# Mutating a helical minibinder against a PepSY-like protein from Puia

An arginine stood out on one strand of the target, offering a positive charge between a tyrosine and a small nonpolar patch. The target was a putative beta-lactamase-inhibitor-like PepSY-like domain-containing protein from Puia, and its partner was a 66-residue minibinder. Nothing here was measured: the structures were predicted, and every outcome was inferred from them.

Target sequence: MKKLLQMLFVCGFLFVAGGAQAQFRSVPAAVTDSFKARYPSATAVSWSDKMLAGAFVATFTMDKDKYTARFNNEGVWQYSTKKITQNDLPAPVKDGLAKSKYAGSEWEVKEVTMKFLPGTVVQYEILVKKSGINQKHLLFSSEGQLLKDSSTI

Starting binder: QELQQLIQLYINYYQRYQQEIQQRRQLNQQQGGGGDEELEEEILDLEFDFEHQADAIMDEIKKALQ

Modelled complex:
């Protein structure tokens, strides 16, 4: 069908033009050494090459929780994430969400992520979805302040 | 038609992301490369917006292909 052929052509173009190719750079030793030093008990480790951003992201399991850890090309740690539930949010963040413009029943919380940054800073990302591509990622401080929200498509 | 519009939207977002990163890297090099920490922060801000939007579009594309 003509639609299918057009879709395959555009998808193939996206793979080539977007850099989402099957060929990845080897993860530098500086990155893997930094990762192993930070997360010696990690299991099920897989790597993603963020070539455009100049970074590598490990996805891994630790203590039955799902994590990511991001490093620049030189092995400098940038941040890590841990997937959590909405019930795991600190009370100030729950309050901040409830007072935001995303508190309405039209928004469904789909995913909650704890974000660890340098300087022992912790932030929380909350994915809220209304419909289709109408979703927002919300970034909260640990004190419940909405720091930013993603652009609407 | 809707699937084609979603694919074009994804392409447009990815191309803008590439252009923004390339422009920021070129500017940093023209200024002697001394702003590497600021460049990394700008890239992380761009990623926050772009990847979340791109993921939303890709999820809808996947649904349309089922």
């Amino acid at each position: 069908m003509k639609k299918l052929l057009q879709m395959l052509f555009v998808c193939g173009f996206l793979f080539v033009a977007g850099g989402a190719q099957a060929q990845f750079r080897s993860v530098p030793a500086a990155v893997t050494d930094s990762f192993k030093a930070r997360y010696p008990s990690a299991t099920a480790v897989s790597w993603s090459d963020k070539m455009l951003a100049g970074a590598f992201v490990a996805t891994f399991t630790m203590d039955k929780d799902k994590y990511t850890a991001r490093f620049n090309n030189e092995g400098v740690w940038q941040y890590s994430t841990k997937k959590i539930t909405q019930n795991d949010l600190p009370a100030p963040v729950k309050d901040g969400l409830a007072k935001s413009k995303y508190a309405g029943s039209e928004w469904e919380v789909k995913e909650v992520t704890m974000k660890f940054l340098p300087g022992t800073v912790v932030q929380y990302e909350i994915l809220v979805k209304k419909s289709g591509i109408n979703q927002k990622h919300l970034l909260f401080s640990s004190e419940g302040q909405l720091l930013k929200d993603s652009s609407t498509i | 038609q809707e699937l084609q519009q979603l694919i074009q939207l994804y392409i447009n977002y990815y191309q803008r992301y590439q252009q923004e990163i390339q422009q920021r890297r070129q500017l940093n090099q023209q200024q002697g490369g001394g702003g590497d920490e600021e460049l990394e922060e700008e890239i992380l801000d761009l990623e926050f917006d772009f990847e979340h939007q791109a993921d939303a579009i890709m999820d809808e594309i996947k649904k349309a292909l089922q």

The binder's first helix lay against the target's Val10, Phe13, Leu52 and Ile153. Its second helix presented acidic side chains to that arginine, Arg70, and to the target's Lys50, Lys129 and Lys148. Each variant was made from the best design so far and compared with it.

## Aspartate at 47

Aspartate in place of Glu47, in the second helix, was computed to be neutral. The shorter acid kept the salt bridge to target Arg70, while the pose shifted and binder Gln53 gained a hydrogen bond to the backbone of target Gln135. The starting design was retained.

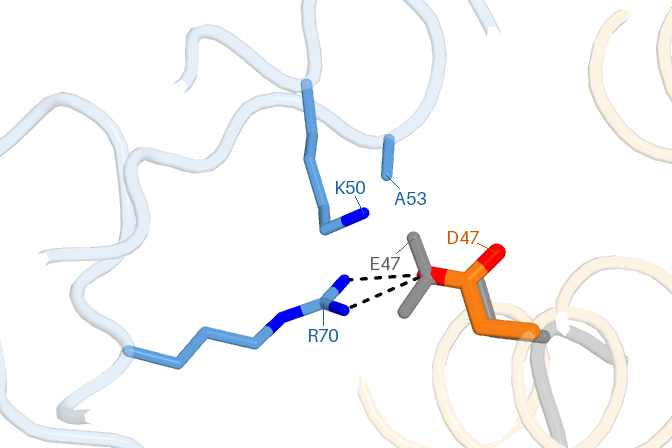
Aspartate (orange) in place of Glu47 (gray), with the target's Lys50, Ala53 and Arg70 in blue. These views use one predicted model apiece and draw its polar contacts as dashes; the text follows the consensus of the predictions, so the two can differ.

## Arginine at 17, tyrosine at 25, arginine at 63

Arginine in place of Tyr17, tyrosine in place of Arg25 and arginine in place of Lys63 were together computed to be strongly unfavorable. Tyr17 had rested on target Leu52, Arg25 had hydrogen-bonded to the target backbone at Leu52 and Ala53, and Lys63 had sat near the like charge of target Lys129. The variant could not be placed reliably, and no single mutation could be blamed.

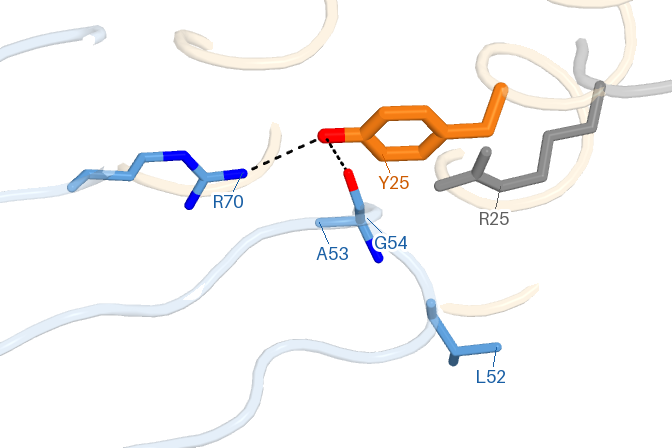
Tyrosine in place of Arg25, with target Leu52, Ala53, Gly54 and Arg70.

## Isoleucine at 44, aspartate at 47, serine at 49

A variant with isoleucine in place of Leu44, aspartate in place of Glu47 and serine in place of Asp49 was computed to be favorable. Leu44 had touched target Arg70 and Tyr79, whereas Ile44 touched Gln78 and Tyr79. Asp47 kept the bridge to Arg70. Ser49 only grazed the target, giving up Asp49's hydrogen bonds to Ser151, and binder Leu65 newly met target Leu14.

Asp47 alone had been neutral, so the gain probably involved position 44, position 49 or the combination. All three mutations were carried forward.

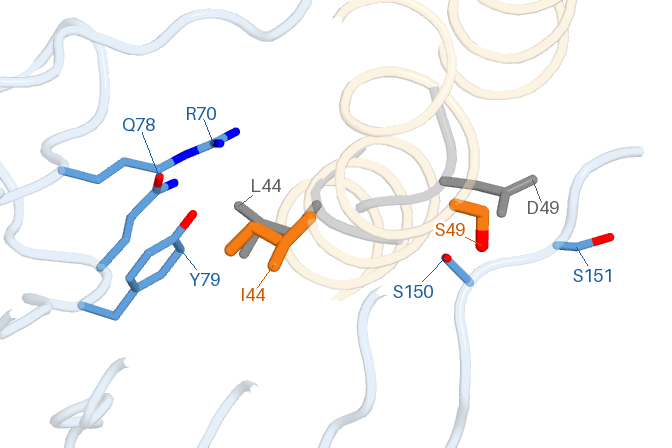
Isoleucine in place of Leu44 and serine in place of Asp49, with target Arg70, Gln78, Tyr79, Ser150 and Ser151.

## Glutamate at 34

Glutamate in place of Gly34 made little computed difference and was not kept. Neither residue made lasting contact with the target from the loop between the helices, which may explain the tolerance. Binder Leu65 lost touch with target Leu14 at no evident cost.

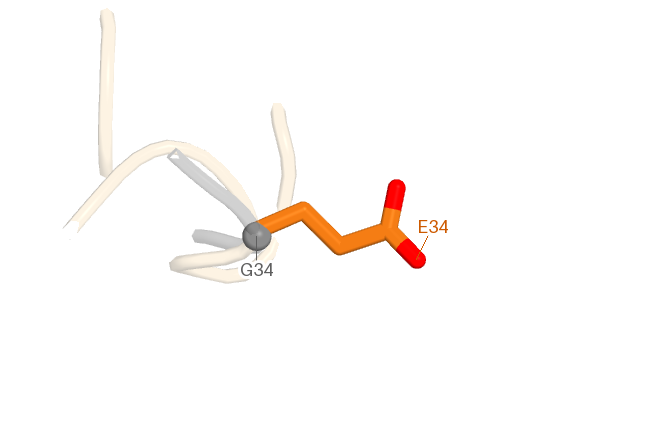
Glutamate in place of Gly34, with no target residue near enough to draw.

## Valine at 17

With valine in place of Tyr17, the computed result was strongly unfavorable. The tyrosine had leaned from the first helix onto target Leu52, but valine met Ile153 instead. Although some contacts formed elsewhere, binder Phe48 left target Leu139, and binder Glu60 lost its salt bridge to target Lys129. A large ring may have been needed to seat this helix, and valine is also a poor helix former.

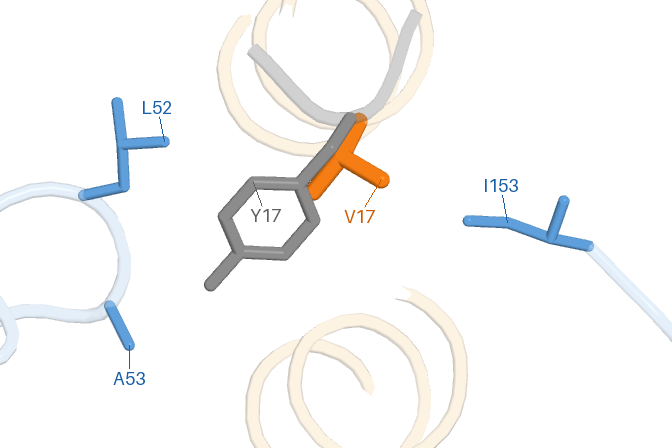
Valine in place of Tyr17, with target Leu52, Ala53 and Ile153.

## Glutamine at 45

Glutamine in place of Asp45 was computed to be neutral and was set aside. The salt bridge from the second helix to target Lys148 gave way to hydrogen bonds with the same lysine, apparently an adequate substitute. Nonpolar contacts with target Val10, Phe13 and Leu14 also dropped away.

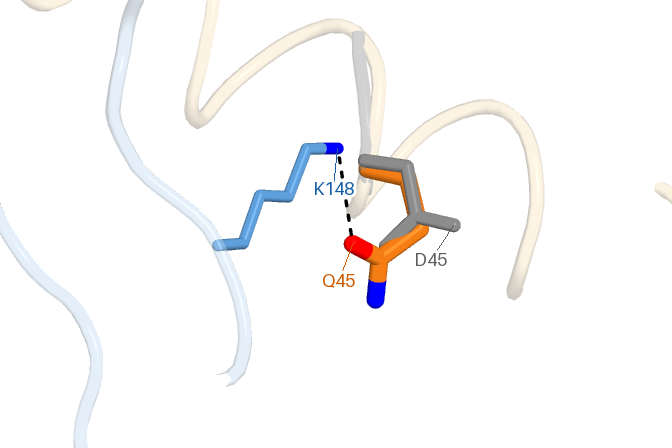
Glutamine in place of Asp45, with target Lys148.

## Isoleucine at 65

Near the binder's C-terminus, isoleucine in place of Leu65 left the prediction essentially unchanged. It preserved the contact with target Leu14 and added Val10, but touching more of this nonpolar surface brought no clear benefit. Leucine stayed.

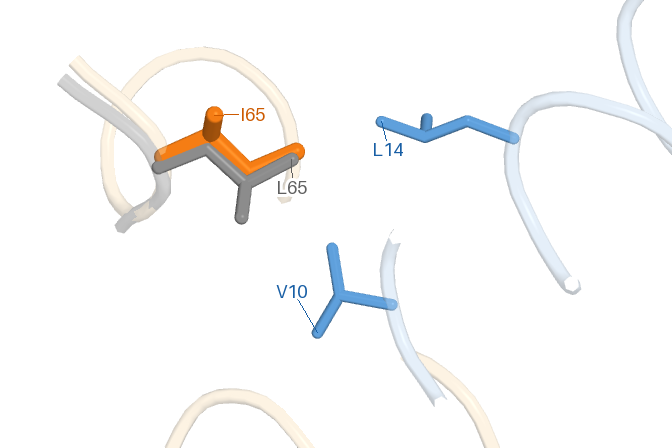
Isoleucine in place of Leu65, with target Val10 and Leu14.

## Tyrosine at 40

Tyrosine in place of Glu40, early in the second helix, was computed to be unfavorable. The glutamate had hydrogen-bonded to target Asn72 despite the nearby negative charge of target Glu74. Tyrosine lay against Asn72 and hydrogen-bonded to Glu74. Relief from repulsion might have helped, so perhaps the lost bond to Asn72 or the ring's bulk mattered more.

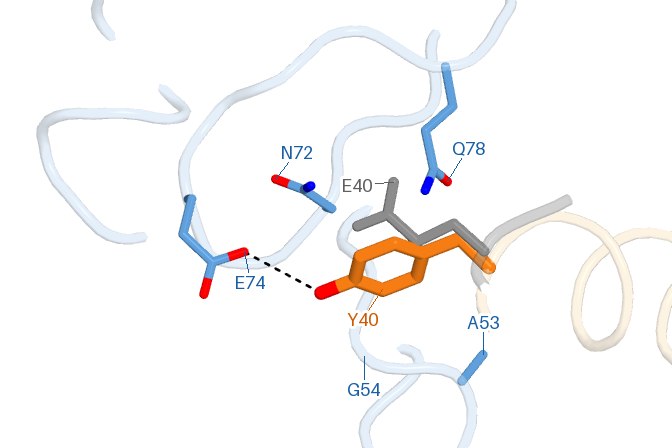
Tyrosine in place of Glu40, with target residues including Asn72, Glu74 and Gln78.

## Glutamine at 47

The computed effect of glutamine in place of Asp47 was strongly unfavorable. Aspartate had formed a salt bridge with target Arg70, and without it no dependable binding arrangement emerged. Glutamate, almost the same size as glutamine, had been tolerated here, which pointed to the negative charge as the feature that mattered.

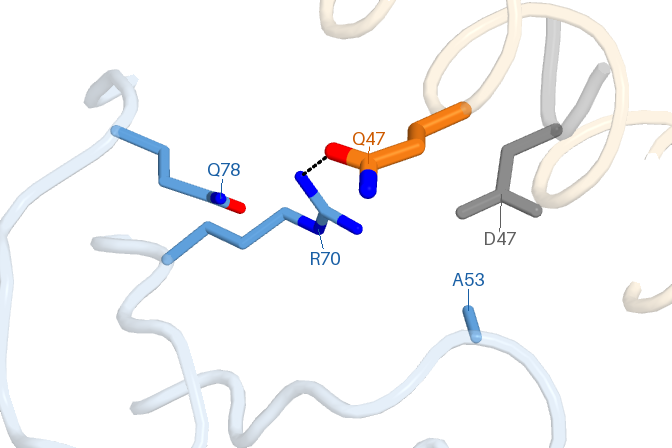
Glutamine in place of Asp47, with target Ala53, Arg70 and Gln78.

## Glutamates at 47 and 49, alanine at 65

Glutamate in place of Asp47, glutamate in place of Ser49 and alanine in place of Leu65 were jointly computed to be unfavorable. The bridge to target Arg70 survived, and Glu49 only skimmed the target from Lys148 to Ser151. Ala65 no longer reached target Leu14, while binder Leu3 and Ile7 came away from target Val10 and Phe13. Thinner nonpolar packing was one possible cause, though the mutations' effects could not be separated.

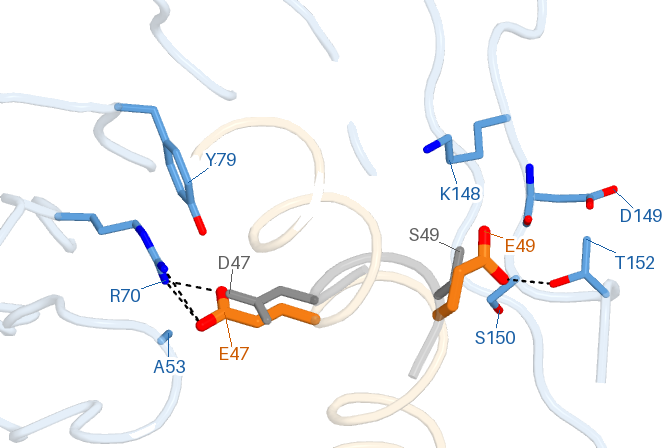
Glutamates in place of Asp47 and Ser49, with target residues including Arg70, Lys148, Asp149 and Ser150.

## Lysine at 40, alanine at 45, glutamate at 57

Combining lysine in place of Glu40, alanine in place of Asp45 and glutamate in place of Ile57 was computed to be highly unfavorable. The original residues had respectively hydrogen-bonded to target Asn72, paired with Lys148 and packed against Ile133. The variant's position was too uncertain to assign new contacts. Disturbing both polar and nonpolar pairings along the second helix may have been too much.

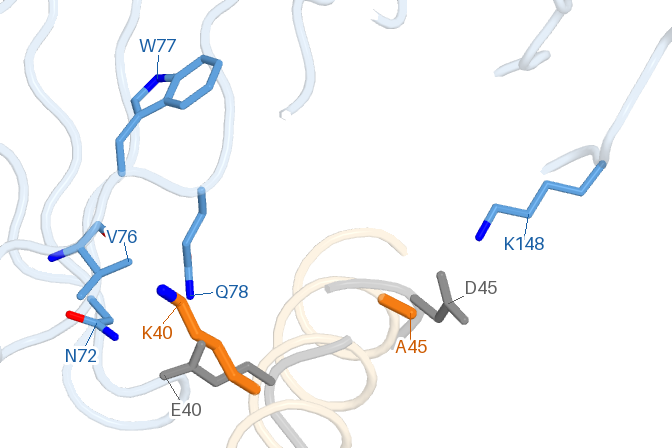
Lysine in place of Glu40 and alanine in place of Asp45, overlaid on the earlier design's pose, with target residues including Asn72, Gln78 and Lys148.

## Arginine at 9

In the first helix, arginine in place of Leu9 was computed to be unfavorable. Leucine had only brushed target Ile133, and arginine pressed against it more fully. A charge beside a nonpolar side chain may have been a poor match, but the contacts gave no clear explanation.

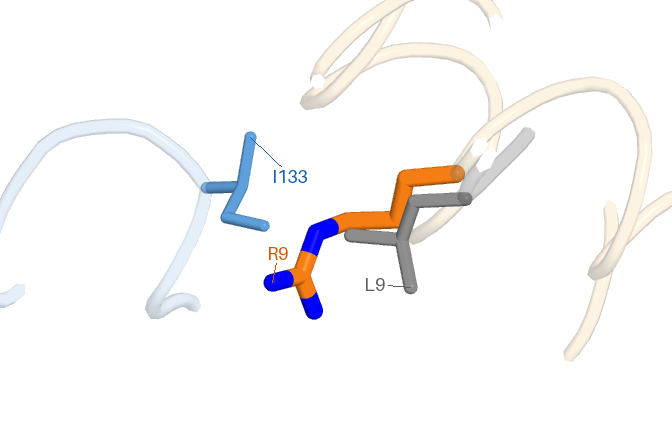
Arginine in place of Leu9, with target Ile133.

## Glutamine at 11

Glutamine in place of Ile11, also in the first helix, was computed to be favorable and joined the best design so far. Isoleucine had lain on target Phe13, whereas glutamine found no consistent partner. Elsewhere, binder Glu40 gained a hydrogen bond to target Gln78, binder His52 gained a backbone hydrogen bond to target Gln135, and binder Leu65 left target Leu14. The local change did not explain the benefit, which may have come from a small resettling of the binder.

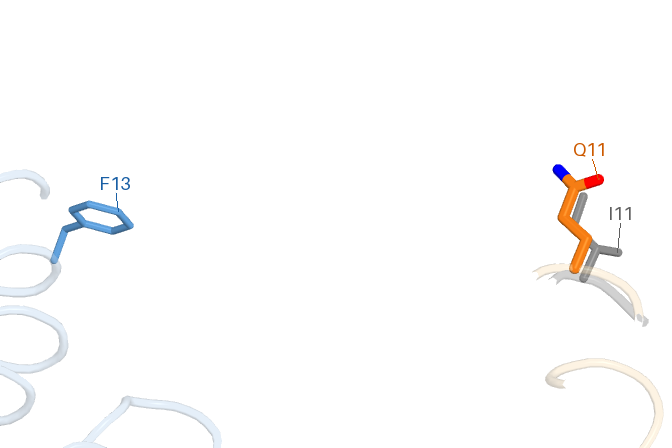
Glutamine in place of Ile11, with target Phe13.

## Aspartate at 51

Aspartate in place of Glu51 was computed to be neither favorable nor unfavorable. Both acids reached from the second helix to form a salt bridge with target Lys50, whose flexible side chain presumably absorbed the difference in length. Glutamate was retained.

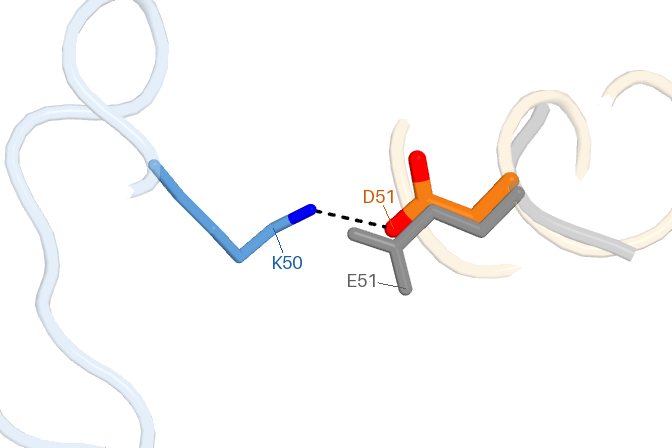
Aspartate in place of Glu51, with target Lys50.

## Serine at 40, phenylalanine at 52, valine at 57

Serine in place of Glu40, phenylalanine in place of His52 and valine in place of Ile57 gave a strongly unfavorable computed result. Glu40 had hydrogen-bonded to target Asn72 and Gln78, His52 had packed against and hydrogen-bonded to target His137, and Ile57 had touched target Ile133. Phenylalanine lacks histidine's polar nitrogens, and the other replacements shortened their side chains. With no trustworthy model of the complex, the cause remained open.

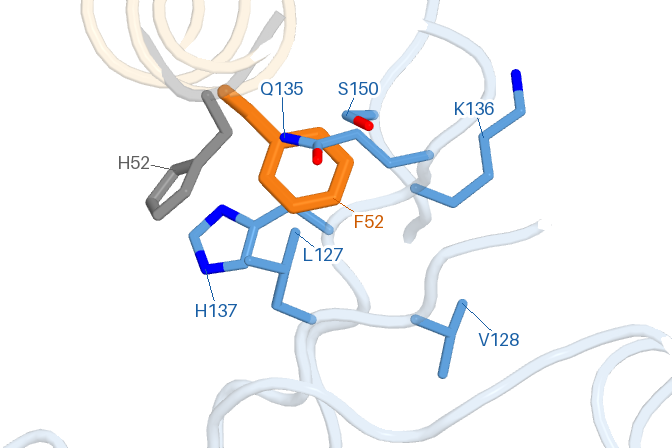
Phenylalanine in place of His52, overlaid on the earlier design's pose, with target residues including Leu127, Gln135 and His137.

## Arginine at 17, leucine at 25, arginine at 40

Arginine in place of Tyr17, leucine in place of Arg25 and arginine in place of Glu40 were computed to be very unfavorable as a set. They removed the ring on target Leu52, the side chain that bonded to its backbone, and the acid that bonded to target Asn72 and Gln78. The binder's placement became uncertain. The result agreed with earlier replacements of Tyr17 and Glu40 without isolating either.

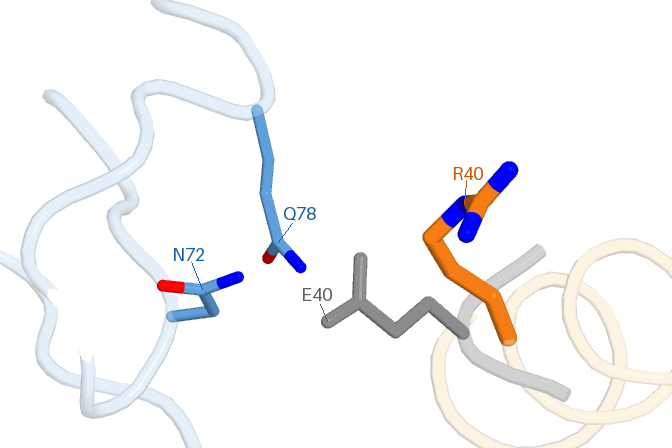
Arginine in place of Glu40, overlaid on the earlier design's pose, with target Asn72 and Gln78.

## Glutamate at 48

Glutamate in place of Phe48, midway along the second helix, was computed to be favorable and was carried forward. The phenylalanine had covered target His137, Leu138 and Leu139, along with the polar Glu125, Lys148, Asp149 and Ser150. Glutamate took different partners, forming a salt bridge with target Lys115 and both packing against and hydrogen-bonding to target Tyr79.

Binder Asp45 and Ser49 also gained hydrogen bonds to target Thr152, while some contacts lapsed, including that of binder Gln18 with target Leu52. Well-matched polar interactions seemed to suit this region better than a ring on a partly charged surface.

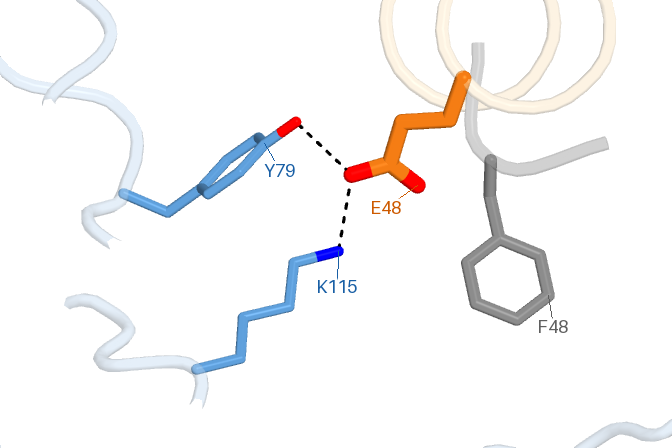
Glutamate in place of Phe48, with the old binder overlaid on the new pose beside target Tyr79 and Lys115.

## Leucine at 64

Leucine in place of Ala64 was computed to be neutral and was not adopted. Neither side chain engaged the target persistently from the end of the second helix, so the added bulk apparently had nothing to pack against.

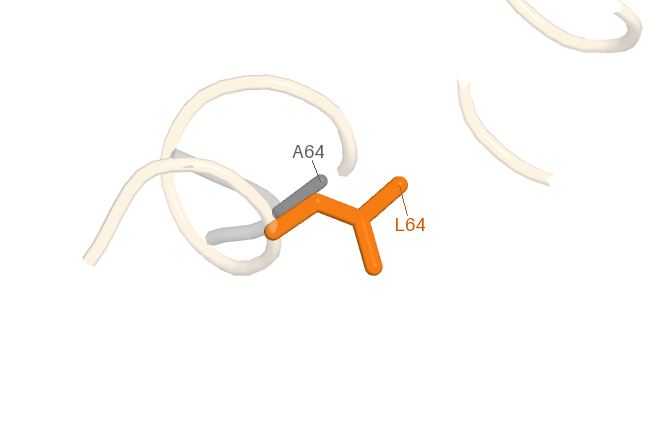
Leucine in place of Ala64, with no target residue near enough to draw.

## Valine at 3

Near the binder's N-terminus, valine in place of Leu3 had no appreciable computed effect. Leucine had packed against target Val10, which the shorter valine scarcely reached, and binder Ser49 lost its packing against target Thr152 and Ile153. These contacts seemed dispensable, but without a gain leucine stayed.

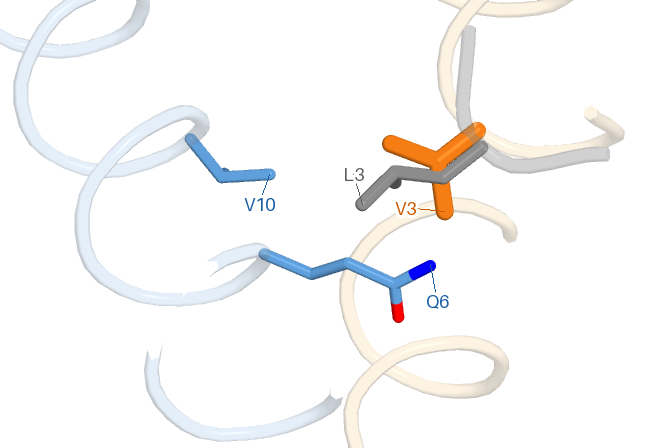
Valine in place of Leu3, with target Gln6 and Val10.

## The resulting design

The best design overall carried glutamine in place of Ile11, isoleucine in place of Leu44, aspartate in place of Glu47, glutamate in place of Phe48 and serine in place of Asp49. It was computed to be far more favorable than the start. Its interface was predicted with confidence, and in this model binder Gln11 did rest on target Phe13.

Final binder: QELQQLIQLYQNYYQRYQQEIQQRRQLNQQQGGGGDEELEEEIIDLDESFEHQADAIMDEIKKALQ

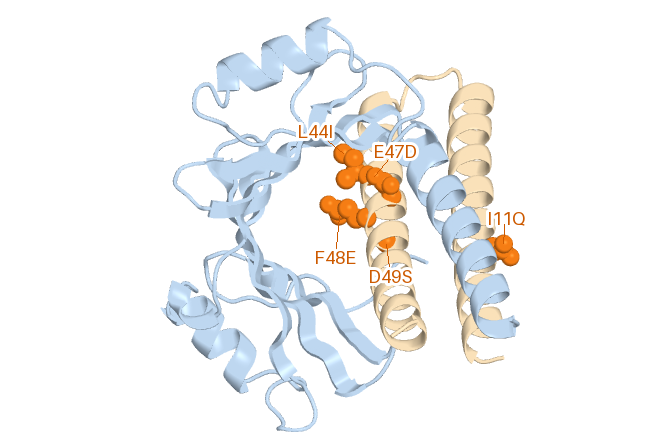
The whole final complex, with the target pale blue, the binder pale orange and the side chains that differ from the start as orange spheres.

## What this target wanted from a binder

The predictions favored an acidic second helix. The clearest case was position 47, where either acid paired with target Arg70 and glutamine was strongly disfavored. They also favored glutamate at 48 for target Lys115 and Tyr79, glutamate at 40 for target Asn72 and Gln78, and either acid at 51 for target Lys50. At 45, aspartate and glutamine served target Lys148 about equally.

On the first helix, they favored tyrosine at 17 against target Leu52, and glutamine over isoleucine at 11. Binder Arg25, His52 and Ile57 were changed only in unfavorable combinations, and Ile44 and Ser49 arrived together, so their individual value remained unproven. Positions 3, 34, 64 and 65 tolerated the single mutations tried.

The predictions argued against removing the charge at 47, shrinking Tyr17 to valine, and placing tyrosine at 40 or arginine at 9. Added nonpolar contact was no guarantee of improvement: the favored binder kept its tyrosine on the target's nonpolar patch and matched the surrounding basic and polar residues with acids.